Mutations in a minibinder against a Streptomyces DUF2690 domain-containing protein

Target sequence, possibly a single domain of the protein: MKLLCGNVARATVLVAATLFSTLGAAGAAQAEPSVQAAAGTCYHKSDAYTARTATVDTIKIELRYSPSLRCSWGRITNADPGDKVWVDRSYDGGRTWEGPLNVTTVQTGSDTFTDARYNGGNLMRACGKNDSTGNVRCTSWW

Starting binder sequence: MTEEEKRVKALALEYANKAKSSRQRRILRRYIAGDIETFLAWLNDLETDDPFWQELKHEVFRIFDQ

This is the structural model for those sequences.
């Protein structure tokens, strides 16, 4: 927590606010924090299925999801060397997100995929970029 | 996880045998003898610019993303 130069009249504000809010603002049911602590072991696992798709130009973008691990990754196919895939992750319903995570470039061939990341208690999407055009598209949140 | 596990271990052994670095070899031989899920998780989380590891990582991931 921020505890650097506390000096401020902090105690009165916060403590008073809590005691003072008992007057009628029953905030007993505060927002539950996202369950992020159980970031389990992630890896690509063959029980995965495609939870979301999108297309940018001719590139197919997939968000792949392993239900046994609760882990997701991005995959692009019909791509060319230079094209990119990444994932974004949100803990607040897509209002803000971490990303681009693990930007991965097709080196050879026509496909690639990102690392797997925990997708339990949060939302993830896969995004792709056509390097030749600069066009970017993302799946909806999963 | 039988056939895919065998393929991963064979691939890890192949890479261990061609590794130029003694550290690369020791890491791979340790995981070949150990639990496959520990190896997969370690490889998944590995951030590296070393083509040796990048190529192995990509080949292993492709085994599971068919």
């Amino acid at each position: 927590m921020k505890l650097l130069c506390g000096n401020v009249a902090r105690a009165t504000v916060l403590v008073a606010a809590t005691l003072f809010s008992t007057l009628g603002a029953a905030g007993a049911a505060q927002a539950e924090p996202s369950v992020q602590a159980a970031a389990g072991t992630c890896y690509h696992k063959s029980d995965a299925y495609t939870a979301r798709t999108a297309t940018v130009d001719t590139i197919k973008i997939e968000l792949r999801y392993s239900p046994s691990l609760r882990c997701s990754w991005g995959r692009i196919t019909n791509a060319d060397p230079g094209d990119k895939v990444w994932v974004d992750r949100s803990y607040d319903g897509g209002r803000t997100w971490e990303g681009p995570l693990n930007v991965t470039t097709v080196q050879t061939g026509s496909d690639t995929f990102t690392d797997a990341r925990y997708n339990g208690g949060n939302l993830m999407r896969a995004c792709g970029k056509n390097d030749s055009t600069g066009n970017v598209r993302c799946t909806s949140w999963w | 996880m039988t056939e895919e596990e065998k393929r991963v271990k064979a691939l890890a052994l192949e890479y261990a045998n061609k590794a130029k670095s003694s550290r690369q070899r020791r890491i791979l031989r340790r995981y070949i003898a150990g639990d496959i899920e520990t190896f997969l998780a370690w490889l998944n989380d590995l951030e590296t610019d070393d083509p040796f590891w990048q190529e192995l990582k990509h080949e292993v991931f492709r085994i599971f993303d068919q």

All structures and binding outcomes here were computed, and none rests on a laboratory measurement.

1. The first variant carried Lys57→His in helix 4 of the binder, where the lysine formed a salt bridge with target Asp115. The mutation was predicted to impair binding relative to the starting design. His57 only grazed Asp115, and the binder shifted, gaining a contact with target Tyr43 but losing some packing against target Lys45, Phe113 and Ala116. A shorter, mostly uncharged histidine probably could not replace the charge pair. Lys57 was kept.

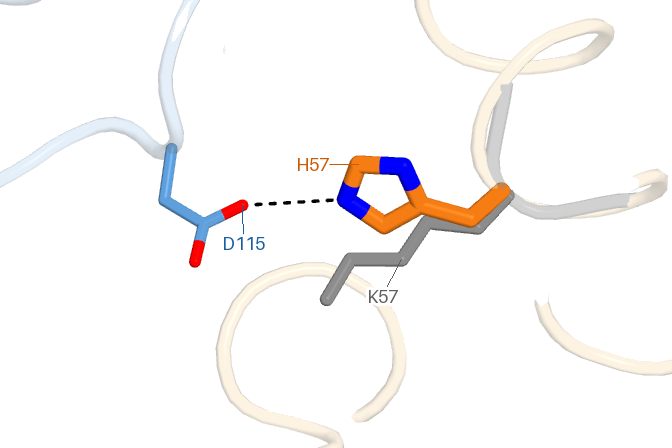
Lys57→His beside target Asp115, with the old side chain in gray, the new one in orange and the target in blue. Each close-up shows one of several predicted models, with close polar atoms joined by dashes; the text goes by what most predictions agree on, which may be fewer bonds.

2. Phe61→Gln replaced a helix 4 ring that rested against target His44. The modelled interaction got stronger than in the starting design. In a shifted pose, Gln61 kept the His44 contact and also reached target Phe113. A flexible polar amide may suit this partly polar surface better than a bulky hydrophobic ring, although no new hydrogen bond was seen from it. This variant became the best design so far.

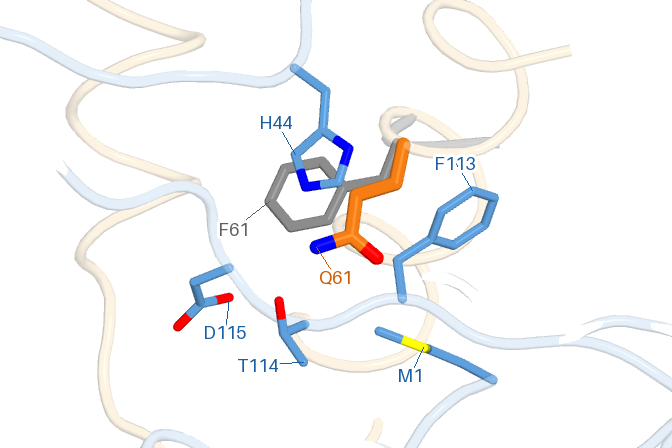
Phe61→Gln with target His44, Phe113 and Asp115, the old binder laid onto the new pose.

3. Gln61→Met exchanged the binder's new glutamine, in contact with target His44 and Phe113, for a nonpolar side chain of similar length. This was predicted to be strongly deleterious. The binder moved, and Met61 touched both residues as well as target Asp115, so lost packing did not explain the result. Like the phenylalanine before it, methionine may have been too hydrophobic for a site near a carboxylate. Gln61 stayed.

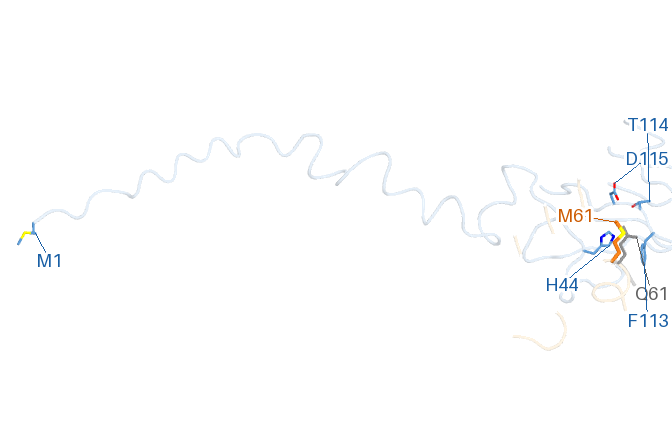
Gln61→Met among target His44, Phe113, Thr114 and Asp115.

4. In helix 4, Arg62→Lys altered a residue that paired with target Asp111 and lay against target Phe113. The mutation was predicted to be about neutral against the best design so far. Lys62 lost the salt bridge but still met Phe113, and in the shifted pose binder Glu4 gained a hydrogen bond to target Ser46. A long, positively charged side chain seemed sufficient here, perhaps helped by that extra bond. Arg62 was retained.

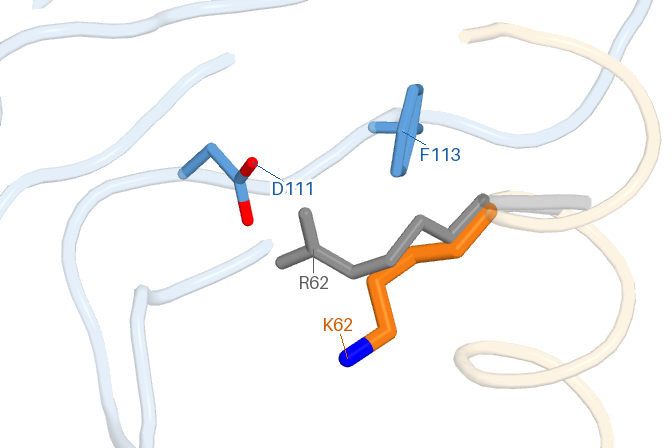
Arg62→Lys next to target Asp111 and Phe113.

5. Leu40→Tyr put an aromatic ring in helix 3, where the leucine nestled against target Tyr43. The modelled interaction got much weaker, and the mutation was dropped. The binder could no longer be placed reliably, leaving no new contacts to interpret. The larger, more rigid tyrosine may not have fitted the space beside the target's ring.

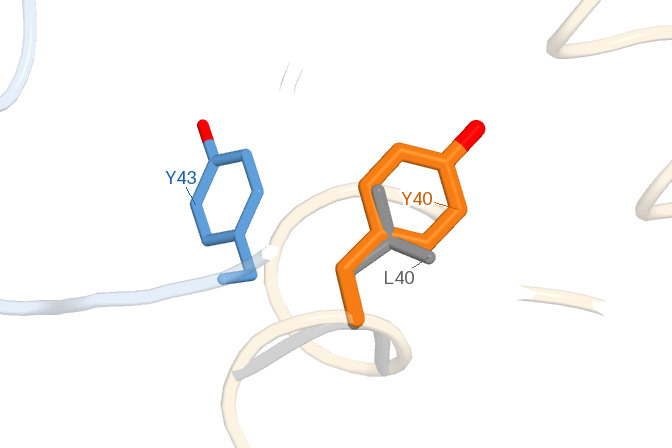
Leu40→Tyr at target Tyr43, with the variant laid onto the earlier pose.

6. Binder Phe64, near the end of helix 4, touched target His44 and Lys45 before the mutation Phe64→Leu. The change was predicted to improve binding. Leu64 kept His44, gave up Lys45 and formed a backbone-to-backbone hydrogen bond with target Ser46, while binder Asp65 lost its packing against target Arg75 as the pose adjusted. The smaller hydrophobic side chain plausibly let the helix end settle against this target loop. The best design so far now carried Gln61 and Leu64.

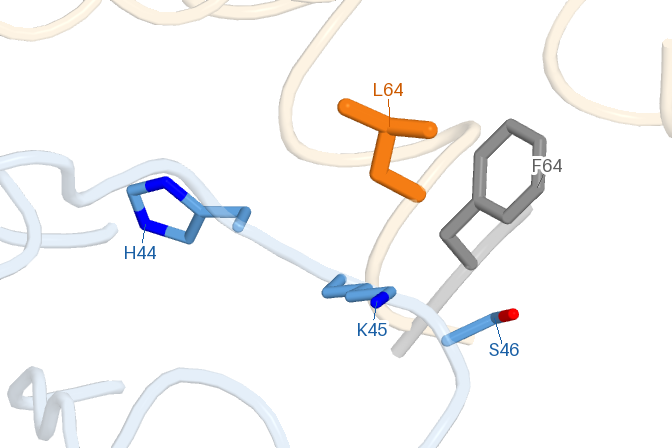
Phe64→Leu alongside target His44, Lys45 and Ser46.

7. Glu4→Arg reversed the charge of a helix 1 residue that, at this stage, only brushed target Ser46. It was predicted to impair binding severely, and no dependable pose emerged. So faint a contact did not account for the size of the effect. Repulsion from nearby target Lys45 was one possibility, and a less stable helix was another, since acidic residues generally suit a helix's first turn. Glu4 remained.

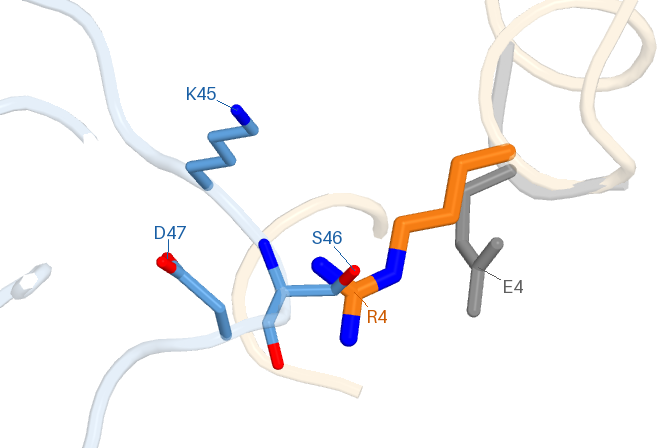
Glu4→Arg near target Lys45, Ser46 and Asp47, overlaid on the earlier pose.

8. Ala41→Leu enlarged a helix 3 residue that made only glancing contact with target Thr41, Cys42 and Tyr43. The modelled interaction became far weaker, and the binder's position was uncertain. The alanine's light contacts may have reflected a tight gap against the target loop, with room for a methyl group and little more. Leucine was not carried forward.

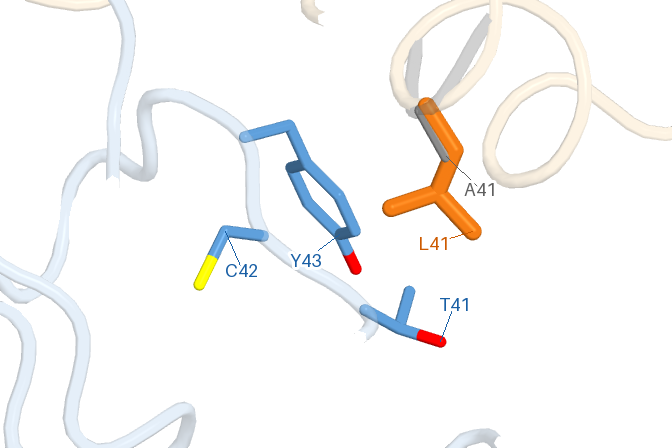
Ala41→Leu facing target Thr41, Cys42 and Tyr43, overlaid on the earlier pose.

9. Ala41→Ile placed a β-branched side chain at the same binder position, on the edge of target Thr41, Cys42 and Tyr43. This too was predicted to be highly deleterious, with no trustworthy arrangement of the complex. Two differently shaped hydrophobic residues had given the same result, which suggested that bulk was the problem. Ala41 was kept.

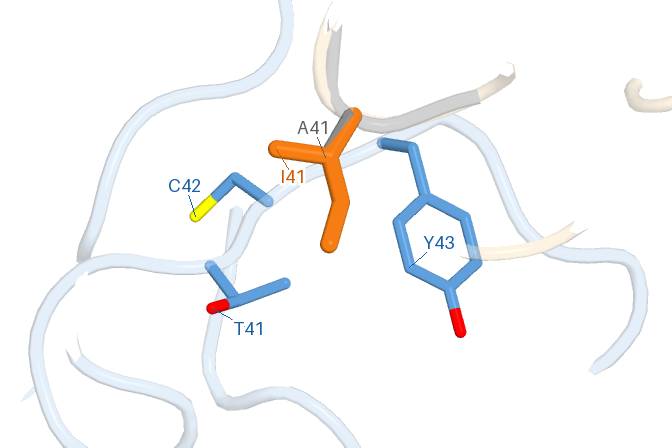
Ala41→Ile facing target Thr41, Cys42 and Tyr43, overlaid on the earlier pose.

10. Arg62→Asn substituted a short, neutral amide for the binder arginine that bridged to target Asp111 and leaned on target Phe113. Predicted binding was greatly impaired, and the binder had no well-defined placement. Lysine had been tolerated without the salt bridge, so asparagine more likely lacked the reach to cover Phe113, the positive charge, or both. The arginine stayed.

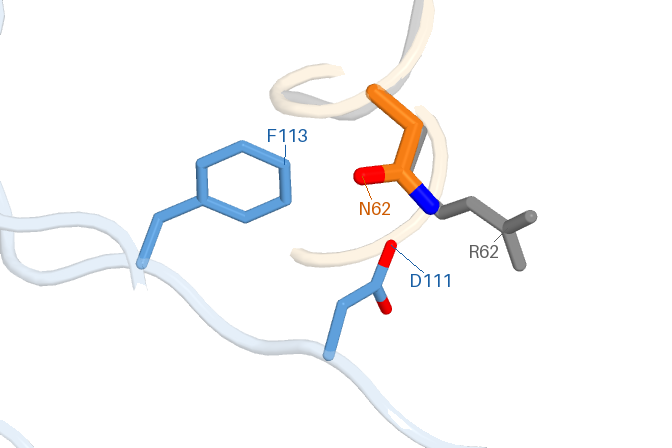
Arg62→Asn with target Asp111 and Phe113, overlaid on the earlier pose.

11. Trp42→Leu removed a large ring from helix 3 that scarcely reached target Ala29. The modelled interaction got weaker. Leu42 made no consistent contact with the target, and the pose moved. Direct contacts explained little, though the tryptophan may have supported the binder's own helices and so helped position the residues that did meet the target. Trp42 was retained.

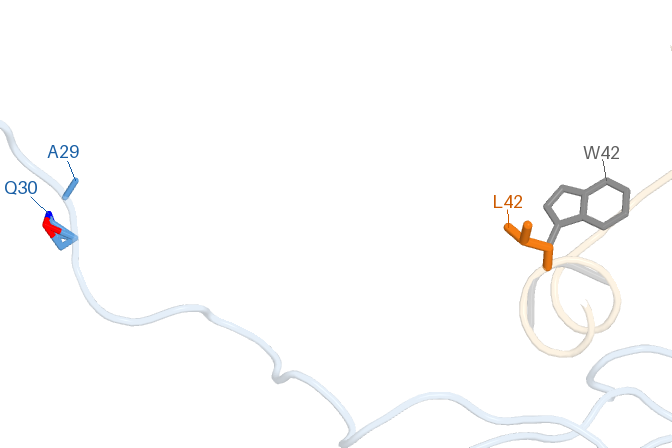
Trp42→Leu near target Ala29 and Gln30.

12. Asp65→Pro changed a well-connected residue at the end of helix 4. The aspartate formed salt bridges with target Arg64 and Arg75, hydrogen-bonded to target Trp73, lay against that ring and target Phe113, and bonded to Arg75 through its backbone. The mutation was predicted to be deleterious. Pro65 touched only target Ser46, and binder His58 lost its hydrogen bonds to target Asp111 and its contact with Phe113. The shifted pose brought some gains, including hydrogen bonds from binder Gln61 to target Asp115 and from the binder's Gln66 backbone to target Arg64. These apparently could not make up for a side chain unable to hydrogen-bond, and proline was discarded.

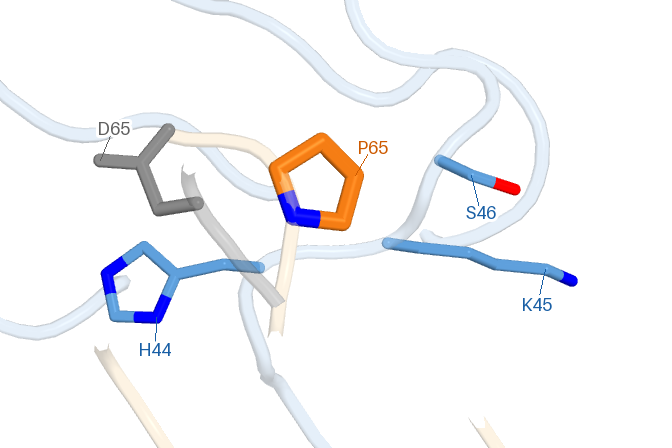
Asp65→Pro with target His44, Lys45 and Ser46, the old binder laid onto the new pose.

13. Glu37→Gly deleted a helix 3 side chain that hydrogen-bonded to target Tyr43. The mutation was predicted to impair binding heavily, and the complex could not be modelled with confidence. Losing the tyrosine contact may have mattered, as may glycine's tendency to loosen a helix, but this variant could not separate the two. Glu37 remained.

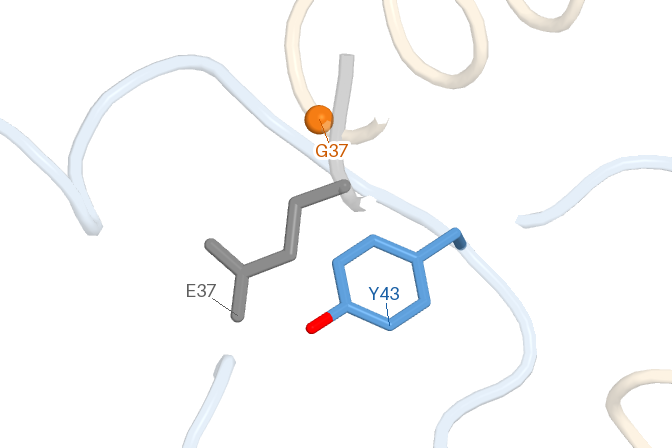
Glu37→Gly beside target Tyr43.

14. With Arg62→Val, a compact hydrophobic residue replaced the binder's partner for target Asp111 and Phe113. The modelled interaction was much weaker than for the best design so far, and no reliable pose was found. Taken with lysine and asparagine, valine suggested that this position needed length, positive charge or both, and that hydrophobic character alone would not serve. Arg62 was again kept.

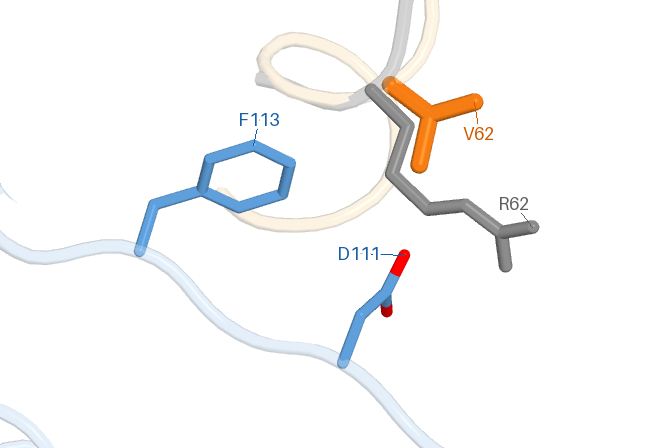
Arg62→Val with target Asp111 and Phe113, overlaid on the earlier pose.

15. Asp65→Arg reversed the charge of the binder residue that paired with target Arg64 and Arg75 and sat against target Trp73 and Phe113. A strongly deleterious effect was predicted. Arg65 made only marginal contact with Arg75. As the binder moved, its Glu37 gained packing against target Tyr43, but its His58 let go of target Asp111 and Phe113. A long cation was probably both repelled by the target's arginines and too large for the site. The variant was set aside.

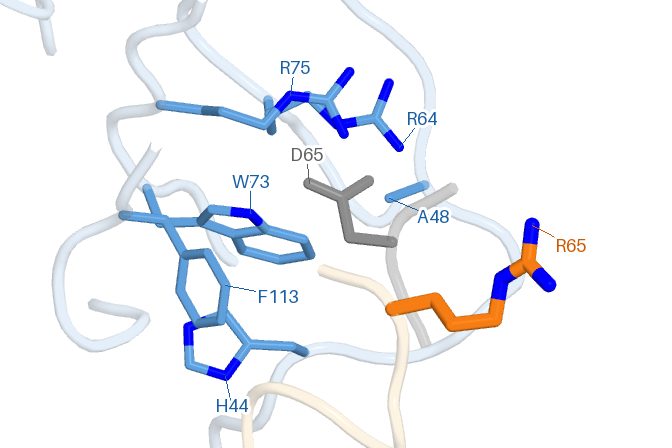
Asp65→Arg among target His44, Arg64, Trp73, Arg75 and Phe113.

16. Asp65→Asn removed the charge but preserved the shape of the binder aspartate, which held salt bridges to target Arg64 and Arg75 and a hydrogen bond to target Trp73. The mutation was predicted to be highly beneficial. In place of the salt bridges, Asn65 hydrogen-bonded to target His44 and Arg64. It kept the Trp73 hydrogen bond, the packing against Trp73 and target Phe113, and the backbone bond to Arg75. Binder Glu4, Glu37 and His58 gained packing against target Ser46, Tyr43 and Asp111, respectively, while binder Leu64 lost its backbone bond to Ser46. An amide can both donate and accept hydrogen bonds and is easier to bury than a carboxylate, which probably suited this partly aromatic site. Asn65 was adopted.

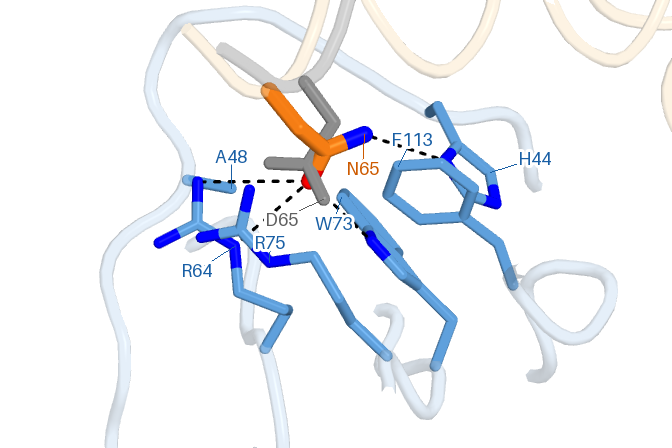
Asp65→Asn among target His44, Arg64, Trp73, Arg75 and Phe113.

The best design overall combined Phe61→Gln, Phe64→Leu and Asp65→Asn. It was predicted to bind far better than the starting design, and its interface was modelled with confidence.

Final binder sequence: MTEEEKRVKALALEYANKAKSSRQRRILRRYIAGDIETFLAWLNDLETDDPFWQELKHEVQRILNQ

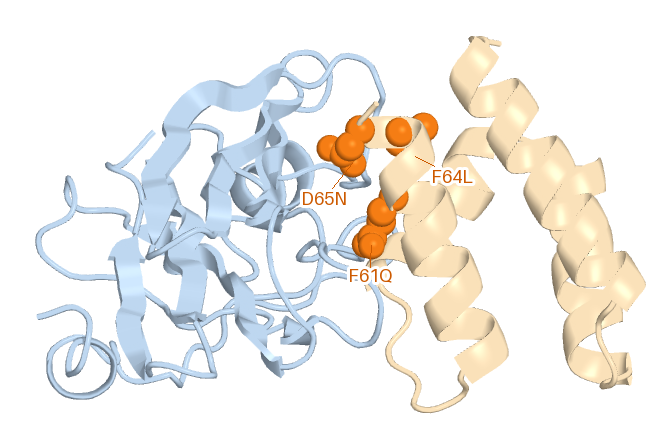
The whole final complex, with the target in pale blue, the binder in pale orange and the side chains of Gln61, Leu64 and Asn65 as orange spheres.

For this target, the predictions favored a binder whose helix 4 covered target His44 and Phe113 and offered polar partners around them. Binder position 65 did best with a small, neutral amide that hydrogen-bonded to target His44, Arg64 and Trp73, even though the nearby arginines might have suggested an acid. Position 61 preferred glutamine to either hydrophobic residue tried, and position 64 preferred leucine to phenylalanine. Long, positively charged side chains suited the positions facing target Asp115 and Asp111: lysine at 57, and arginine or lysine at 62.

On helix 3, the predictions favored keeping binder Glu37 and Leu40 against target Tyr43, with a small alanine at 41. Binder Glu4 and Trp42 were also worth keeping despite their sparse contacts. Binder Asn44 hydrogen-bonded to the backbone of target Cys42 and Ala116, and binder His58 engaged target Asp111 and Phe113, but neither was mutated, so their importance was inferred from the model alone.

The changes to avoid, by these predictions, were added bulk at binder positions 40 and 41, glycine at 37, leucine at 42, histidine at 57, methionine at 61, short uncharged residues at 62, proline at 65, and arginine at 4 or 65.